User: Here is the target, an ABM domain-containing protein from Myxococcota: MFGLFGTFVAVEGQREALTSKLLKVAELMEAVPACLLYVVSTSASQPDVVSVTEVWKDETAHGASLSMPGVRDLIRSTMPLVSSVPESTRFTPVGGKGLASLAGASNDAK

And here is the starting nanobody: QVQLVESGGGLVQAGGSLRLSCAASGFTTEFLFDYWYRQAPGKEREWVAAIFSFSNRIRYADSVKGRFTISRDNAKNTVYLQMNSLKPEDTAVYYCNVIELIGFLDRERYWGQGTQVTVSA

Predicted complex (target, then binder):
């Protein structure tokens, strides 16, 4: 498994617009079995921050997502809403509650 | 692979001007954050300027604001740093730095070799 956690700092007043764009990315990921988790979060204590947690089958599958229809257009329309380069950290998910269901969830698309 | 090549450094008297160039090749995406950094002898590398290719956002360190101008030529894939009103404290090796986004969160950082700028009193 391959994990990414990161934060965007929105341009002042644009956090809601940024969140909406990232939720559209999450919608695209519903059609991607190799994307096991894509969660968009906000923080009350950091009013300009939007965080994303991603889990993928492997790093190659994550890299291939750039070739999906609409992903590059979403990046292009999203990045003007971001005040700086996103901070991110790569993780290897090693265990925990919910991981077993992620491994078995590839057939739940409707 | 990605290559960054700086040029335009040299020796100049205080009050003079230089223009640095960073020619880039080998990126897989167009989502670039371009930076200039500098490192004086015995000091830590410090940020100088930034330009983001997709948002027209430009930022400067306070020490260079009003004297330095960063710009980008997308057709040549080249970043420039116009340095005016140079001071002896601007003496440093200047480095081109690029962060390429691979998706929304994943990224790669690249450094050039550096170009020497020396400002004589």
């Amino acid at each position: 498994m391959f994990g990414l956690f990161g934060t965007f700092v929105a341009v002042e007043g644009q956090r809601e617009a940024l969140t909406s764009k990232l939720l559209k990315v999450a919608e695209l990921m519903e059609a991607v079995p190799a994307c096991l988790l894509y969660v968009v979060s906000t923080s009350a204590s950091q009013p300009d921050v939007v965080s994303v947690t991603e889990v993928w089958k492997d790093e190659t599958a994550h890299g291939a997502s750039l070739s999906m229809p609409g992903v590059r257009d979403l990046i292009r329309s999203t990045m003007p809403l971001v005040s700086s380069v996103p901070e991110s950290t790569r993780f290897t998910p090693v265990g925990g509650k919910g991981l077993a269901s992620l491994a078995g969830a590839s057939n739940d698309a409707k | 692979q990605v290559q960054l090549v700086e040029s335009g450094g040299g020796l100049v008297q205080a009050g003079g001007s230089l223009r640095l160039s960073c020619a880039a090749s080998g990126f897989t995406t167009e989502f670039l954050f371009d930076y200039w950094y500098r490192q004086a002898p015995g000091k830590e590398r410090e940020w100088v300027a930034a330009i983001f290719s997709f948002s027209n956002r430009i930022r400067y360190a306070d020490s260079v604001k009003g004297r330095f101008t960063i710009s980008r030529d997308n057709a040549k894939n080249t970043v420039y740093l116009q340095m005016n009103s140079l001071k002896p404290e601007d003496t440093a090796v200047y480095y081109c730095n690029v962060i390429e986004l691979i998706g929304f969160l994943d990224r790669e950082r690249y450094w050039g070799q550096g170009t020497q700028v020396t400002v004589s009193a």

Where is the binding site?

Advisor: It spans target helices, including Ile75 and Met79, strands bearing Leu4, Gly6, Phe8 and Glu87, and a loop stretch from Val82 to Pro86. Numbering is sequential along each chain, with no antibody scheme. The structures are computed, and every effect on binding is a model's judgment of the interface, not a measurement.

User: What do the nanobody mutations L101M and D106P do? In CDR3, Leu101 rests on target Met79, while Asp106 touches target Leu4 and His62 and forms a salt bridge with Arg90, near the like-charged Glu59.

Advisor: The predicted effect is negative, so the starting design stays. Met101 moves to target Pro86, and Pro106 meets Val85. The salt bridge goes, as do backbone hydrogen bonds to target Pro86 and Ser88. Proline may bend the loop unfavorably, though either mutation could be responsible.

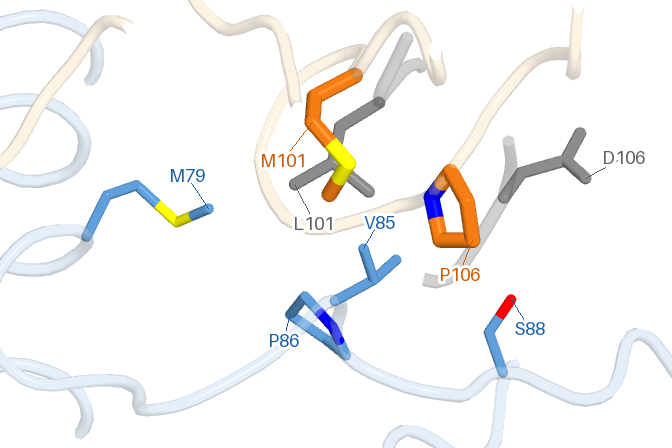
D106P and L101M near target Met79, Val85, Pro86 and Ser88, with the old binder laid onto the new pose, old side chains gray, new ones orange and target residues blue. In every panel, a dashed line is a polar contact in that particular model; the text counts only contacts that most of the models share.

User: What about L105Y with R107Y? Leu105 contacts target Gly6, Phe8 and Val52 and hydrogen-bonds to Ser88 through the backbone. Arg107 pairs with target Glu87 and bonds to the Pro86 backbone.

Advisor: This mutant is predicted to be harmless but no better, and is not kept. Tyr105 spreads across the target strands and hydrogen-bonds to Glu54, while Tyr107 only leans on Val85. Broader packing may offset the lost salt bridge.

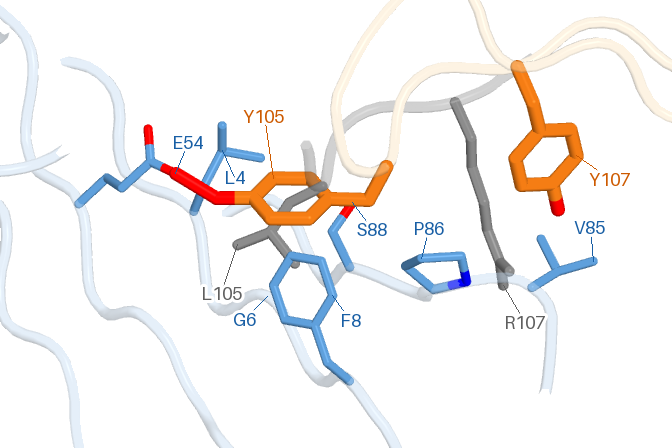
L105Y and R107Y with target Leu4, Phe8, Glu54 and Val85.

User: And F33L with R57Y? Phe33 in CDR1 covers target Ser84, Val85 and Pro86, and Arg57 in CDR2 grazes target Val11, Pro80, Val82 and Ser83.

Advisor: The predicted effect is strongly negative. The model cannot place this mutant reliably, so there are no contacts to explain the drop.

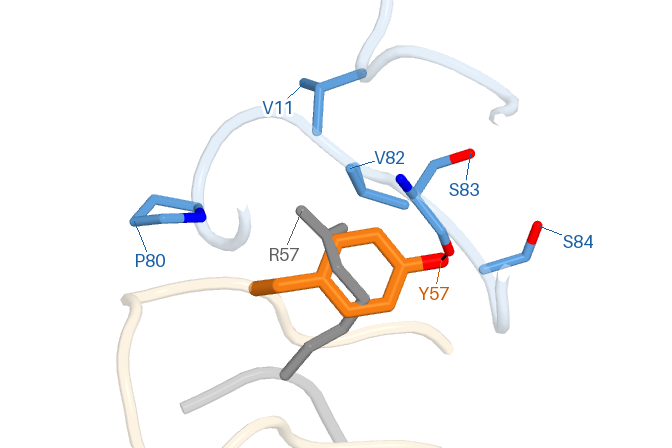
R57Y beside target Val11, Pro80, Val82 and Ser83.

User: How do L101F and D106N fare? Again, Leu101 sits on target Met79, and Asp106 pairs with target Arg90.

Advisor: They are predicted to be harmful. Phe101 shifts to target Pro86, and Asn106 keeps His62 but cannot form the salt bridge. Both mutants at these positions give up that charge pair and the Leu101 contact with Met79, so either loss might matter.

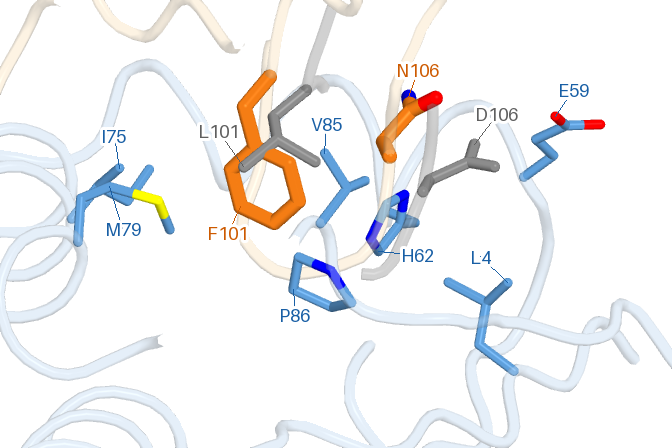
D106N and L101F near target His62, Met79 and Pro86.

User: What happens with F52W and F104Y? Phe52 in CDR2 touches target Ser84. Phe104 in CDR3 nestles among target Phe8, Leu22, Val25, Leu74, Ile75, Thr78 and Met79.

Advisor: The predicted effect is negative, leaving the starting design as the best design so far. Trp52 covers target Val82 through Ser84, but Tyr104 moves toward target Tyr38, Glu54 and Leu66, hydrogen-bonding to Tyr38 and keeping only Ile75 of its old partners. The greasy pocket probably suits a hydroxyl poorly.

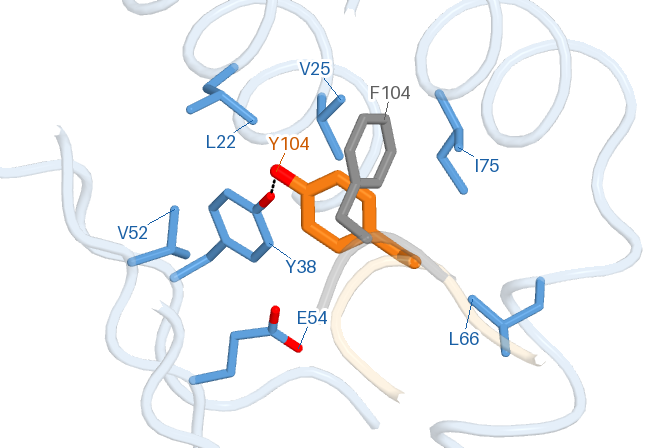
F104Y among target Leu22, Tyr38, Glu54, Leu66 and Ile75.

User: What of I102A with L105F? Ile102 only brushes target His62 and Leu66, and Leu105 lies on target Gly6, Phe8 and Val52.

Advisor: The predicted effect is positive, and this becomes the best design so far. Phe105 reaches target Leu4, Gly6, Phe8, Pro86, Glu87 and Ser88, with a backbone hydrogen bond to Arg90. Ala102 stays peripheral. Glycine has no side chain, so target Gly6 plausibly leaves room for a flat ring, though the trimming at 102 may also contribute.

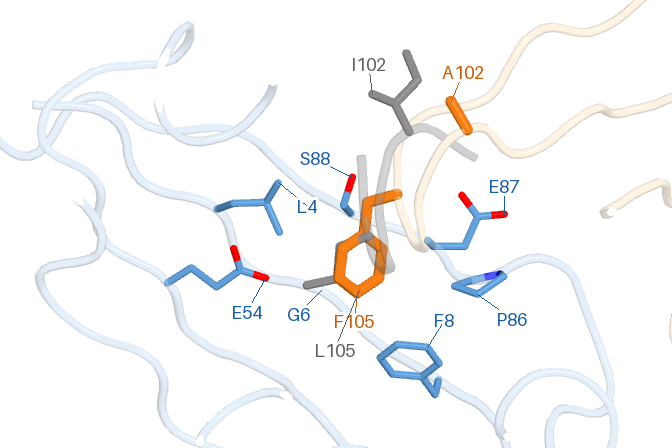
L105F and I102A with target Leu4, Gly6, Phe8 and Pro86.

User: On that background, what do F52S and F104L do? Phe52 now skims target Ser83, and Phe104 contacts target Phe8, Leu22, Ile75, Thr78 and Met79.

Advisor: The pair is predicted to be very harmful. Ser52 finds no stable partner, and Leu104 stays in the pocket but loses target Met79. Binder Phe33 also lets go of Met79. Removing two rings likely loosens the packing.

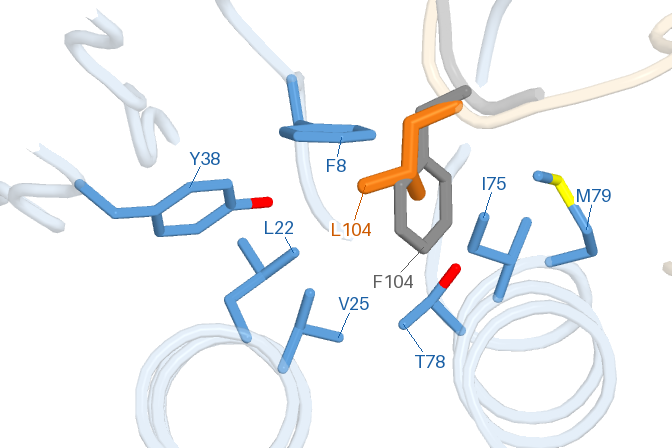
F104L among target Phe8, Leu22, Ile75 and Met79.

User: And S55N with G103S? Ser55 in CDR2 touches target Pro80, while Gly103 has only faint contact with target Leu66 and Ile75.

Advisor: These are predicted to be helpful, and both join the best design so far. Asn55 keeps target Pro80 and hydrogen-bonds to the backbone of Pro80 and Val82, while Ser103 settles against target Leu66. The amide seems to have the reach and polarity for that exposed backbone, but the two mutations are never tested apart.

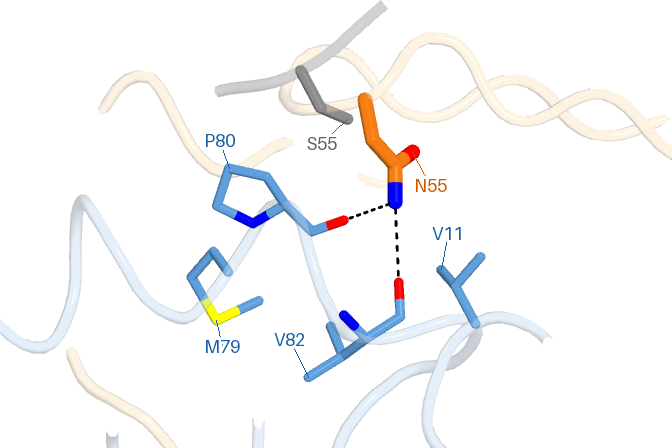
S55N beside target Met79, Pro80 and Val82.

User: What about N55T and F105V? Asn55 makes those backbone bonds, and Phe105 now spans target Leu4, Gly6, Phe8, Val52 and Pro86 through Ser88.

Advisor: The predicted effect is sharply negative. Thr55 still touches target Pro80 but makes neither hydrogen bond, and Val105 retains only target Leu4 and Ser88. Both side chains look too short for their sites.

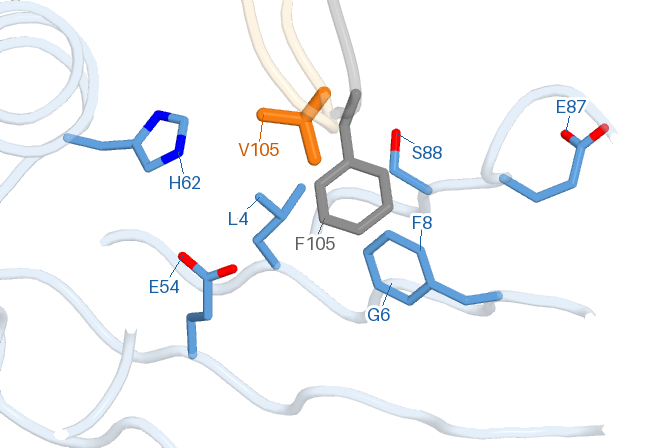
F105V with target Leu4, Gly6, Phe8 and Ser88.

User: How does I99V with F105I compare? Ile99 rests on target Val85, and Phe105 lies across the target strands.

Advisor: It is predicted to be highly harmful. Val99 keeps target Val85. Ile105 meets target Leu4, Gly6, Phe8 and Glu54 and makes a backbone bond to Ser88, but loses Val52, Pro86 and Glu87. As with valine, a side chain branched near the backbone probably cannot cover what the ring does.

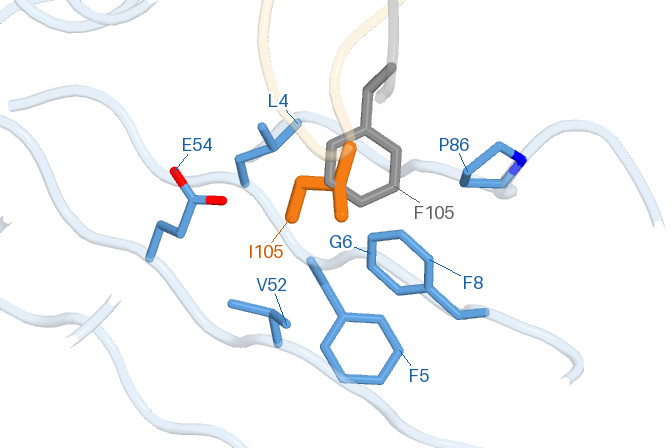
F105I with target Leu4, Phe8, Val52, Glu54 and Pro86.

User: And F33V with L101N? Phe33 now contacts target Met79, Ser84 and Val85, and Leu101 touches target Met79 and Pro86.

Advisor: A strongly negative effect is predicted. Val33 holds only target Val85, and Asn101 hardly reaches Met79 or Val85. Shrinking one side chain and making the other polar likely leaves this hydrophobic patch poorly covered.

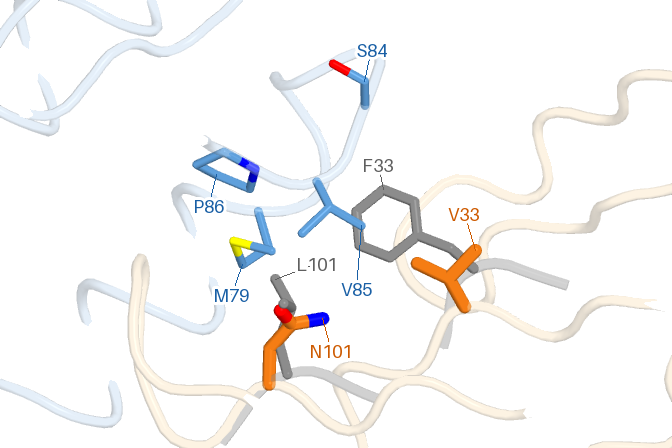
F33V and L101N near target Met79, Ser84, Val85 and Pro86.

User: What do F33W and R107N do? Phe33 has those same partners, while Arg107 lies on target Val85 and pairs with Glu87.

Advisor: They are predicted to be very harmful. Trp33 keeps the old contacts and adds target Ser83, but Asn107 loses the salt bridge and only grazes target Val85 and Pro86. Binder Phe31 and Leu101 lose their contacts with target Met79 and Pro86, respectively. The missing arginine, crowding by the larger ring, or both could explain it.

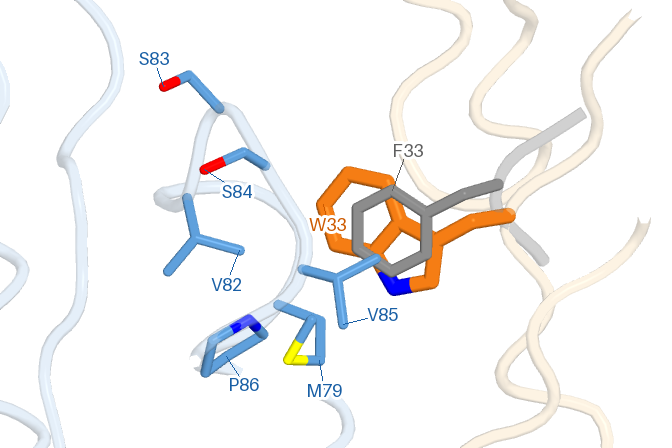
F33W beside target Met79, Ser83, Ser84 and Val85.

User: What about F52N with F104V? Phe52 now rests on target Ser83 and Ser84, and Phe104 occupies the pocket by target Leu22.

Advisor: The predicted effect is large and negative. Asn52 hydrogen-bonds to the target Ser83 backbone, but Val104 keeps only target Phe8, Ile75 and Met79, losing Leu22 and Thr78. Valine probably underfills the pocket, though position 52 also loses its ring.

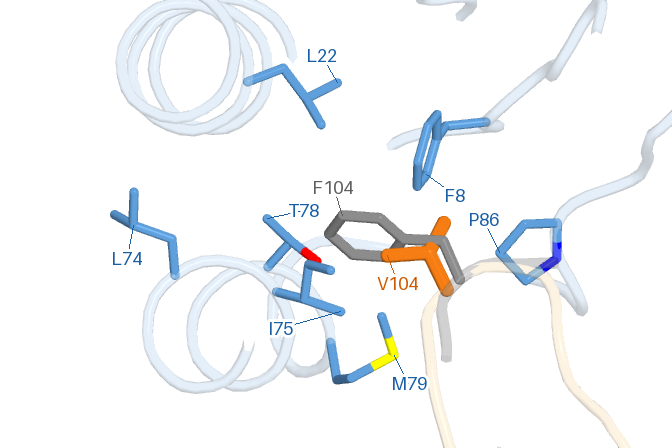
F104V among target Phe8, Leu22, Ile75 and Met79.

User: And E30V with N55W? Glu30 in CDR1 forms a salt bridge with target Arg76, and Asn55 bonds to the backbone of target Pro80 and Val82.

Advisor: This mutant is predicted to be markedly harmful. Val30 touches target Arg76 without pairing charges. Trp55 keeps the Val82 bond and lies on target Met79, Ser84 and Val85, but the nanobody shifts, and its Phe31 loses target Ile75, Arg76 and Met79. The bulky ring and lost salt bridge may together unseat CDR1.

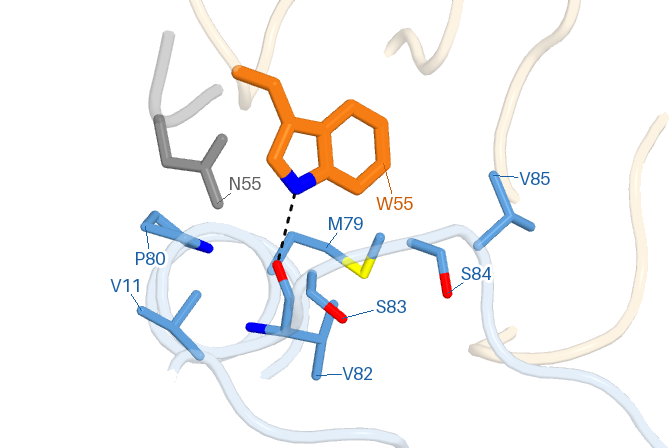
N55W near target Met79, Val82, Ser84 and Val85.

User: How do F33S and R59K fare? Phe33 covers target Met79, Ser84 and Val85, and Arg59 in CDR2 just brushes target Ser83.

Advisor: The predicted effect is negative. Ser33 scarcely reaches target Val85, and Lys59 stays as marginal as the arginine. Binder Phe54 gains target Ser84 and Val85, perhaps partly making up for the missing ring.

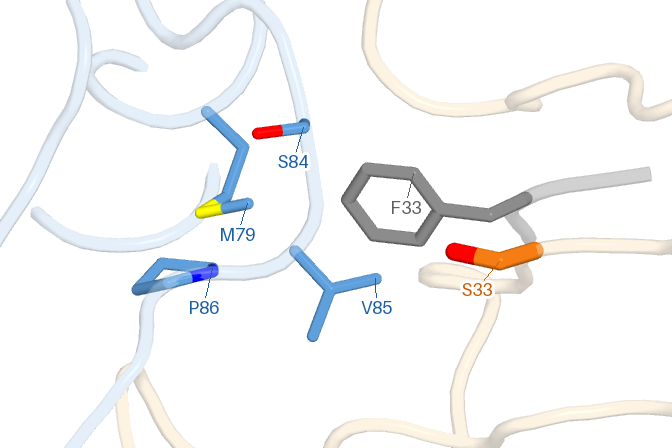
F33S beside target Met79, Ser84 and Val85.

User: What happens with Y35V and R107Y? Tyr35 lightly touches target Val85, and Arg107 contacts both Val85 and Glu87.

Advisor: The predicted effect is strongly negative. Neither new side chain keeps a stable hold on the target, and binder Leu101 loses target Pro86. The lost salt bridge may matter, but R107Y is predicted to be harmless alongside L105Y, so the background or Y35V probably contributes.

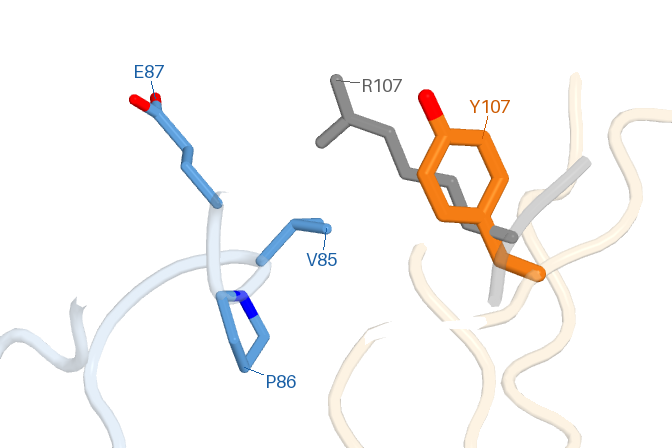
R107Y near target Val85, Pro86 and Glu87.

User: Which design is best overall?

Advisor: The one carrying S55N, I102A, G103S and L105F. It is predicted to improve on the start, with moderate confidence in its modelled interface.

Its sequence is: QVQLVESGGGLVQAGGSLRLSCAASGFTTEFLFDYWYRQAPGKEREWVAAIFSFNNRIRYADSVKGRFTISRDNAKNTVYLQMNSLKPEDTAVYYCNVIELASFFDRERYWGQGTQVTVSA

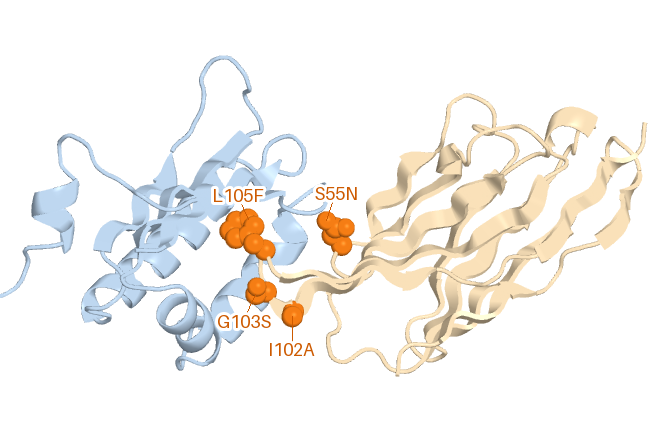
The final complex, with the target pale blue, the binder pale orange and side chains that differ from the start as orange spheres.

User: So what does this target want from a binder?

Advisor: The predictions favor hydrophobic packing with polar contacts around it, though paired mutations make each position's role an inference. Binder Phe104 fills the pocket between target Phe8, Leu22 and the Ile75 helix, and Phe105 covers the strands around Gly6. Binder Phe31, Phe33, Phe54 and Leu101 surround target Met79, while Phe52 and Ile99 rest on the target's loop at Ser83 through Val85.

At the edges, the predictions favor a binder asparagine at 55 for the target backbone, Glu30 for target Arg76 and Arg107 for target Glu87. Small side chains at binder positions 102 and 103 fit. The predictions argue against a hydroxyl or smaller side chain at 104, valine or isoleucine at 105, threonine or tryptophan at 55, and replacing Phe33, Phe52, Leu101 or Asp106.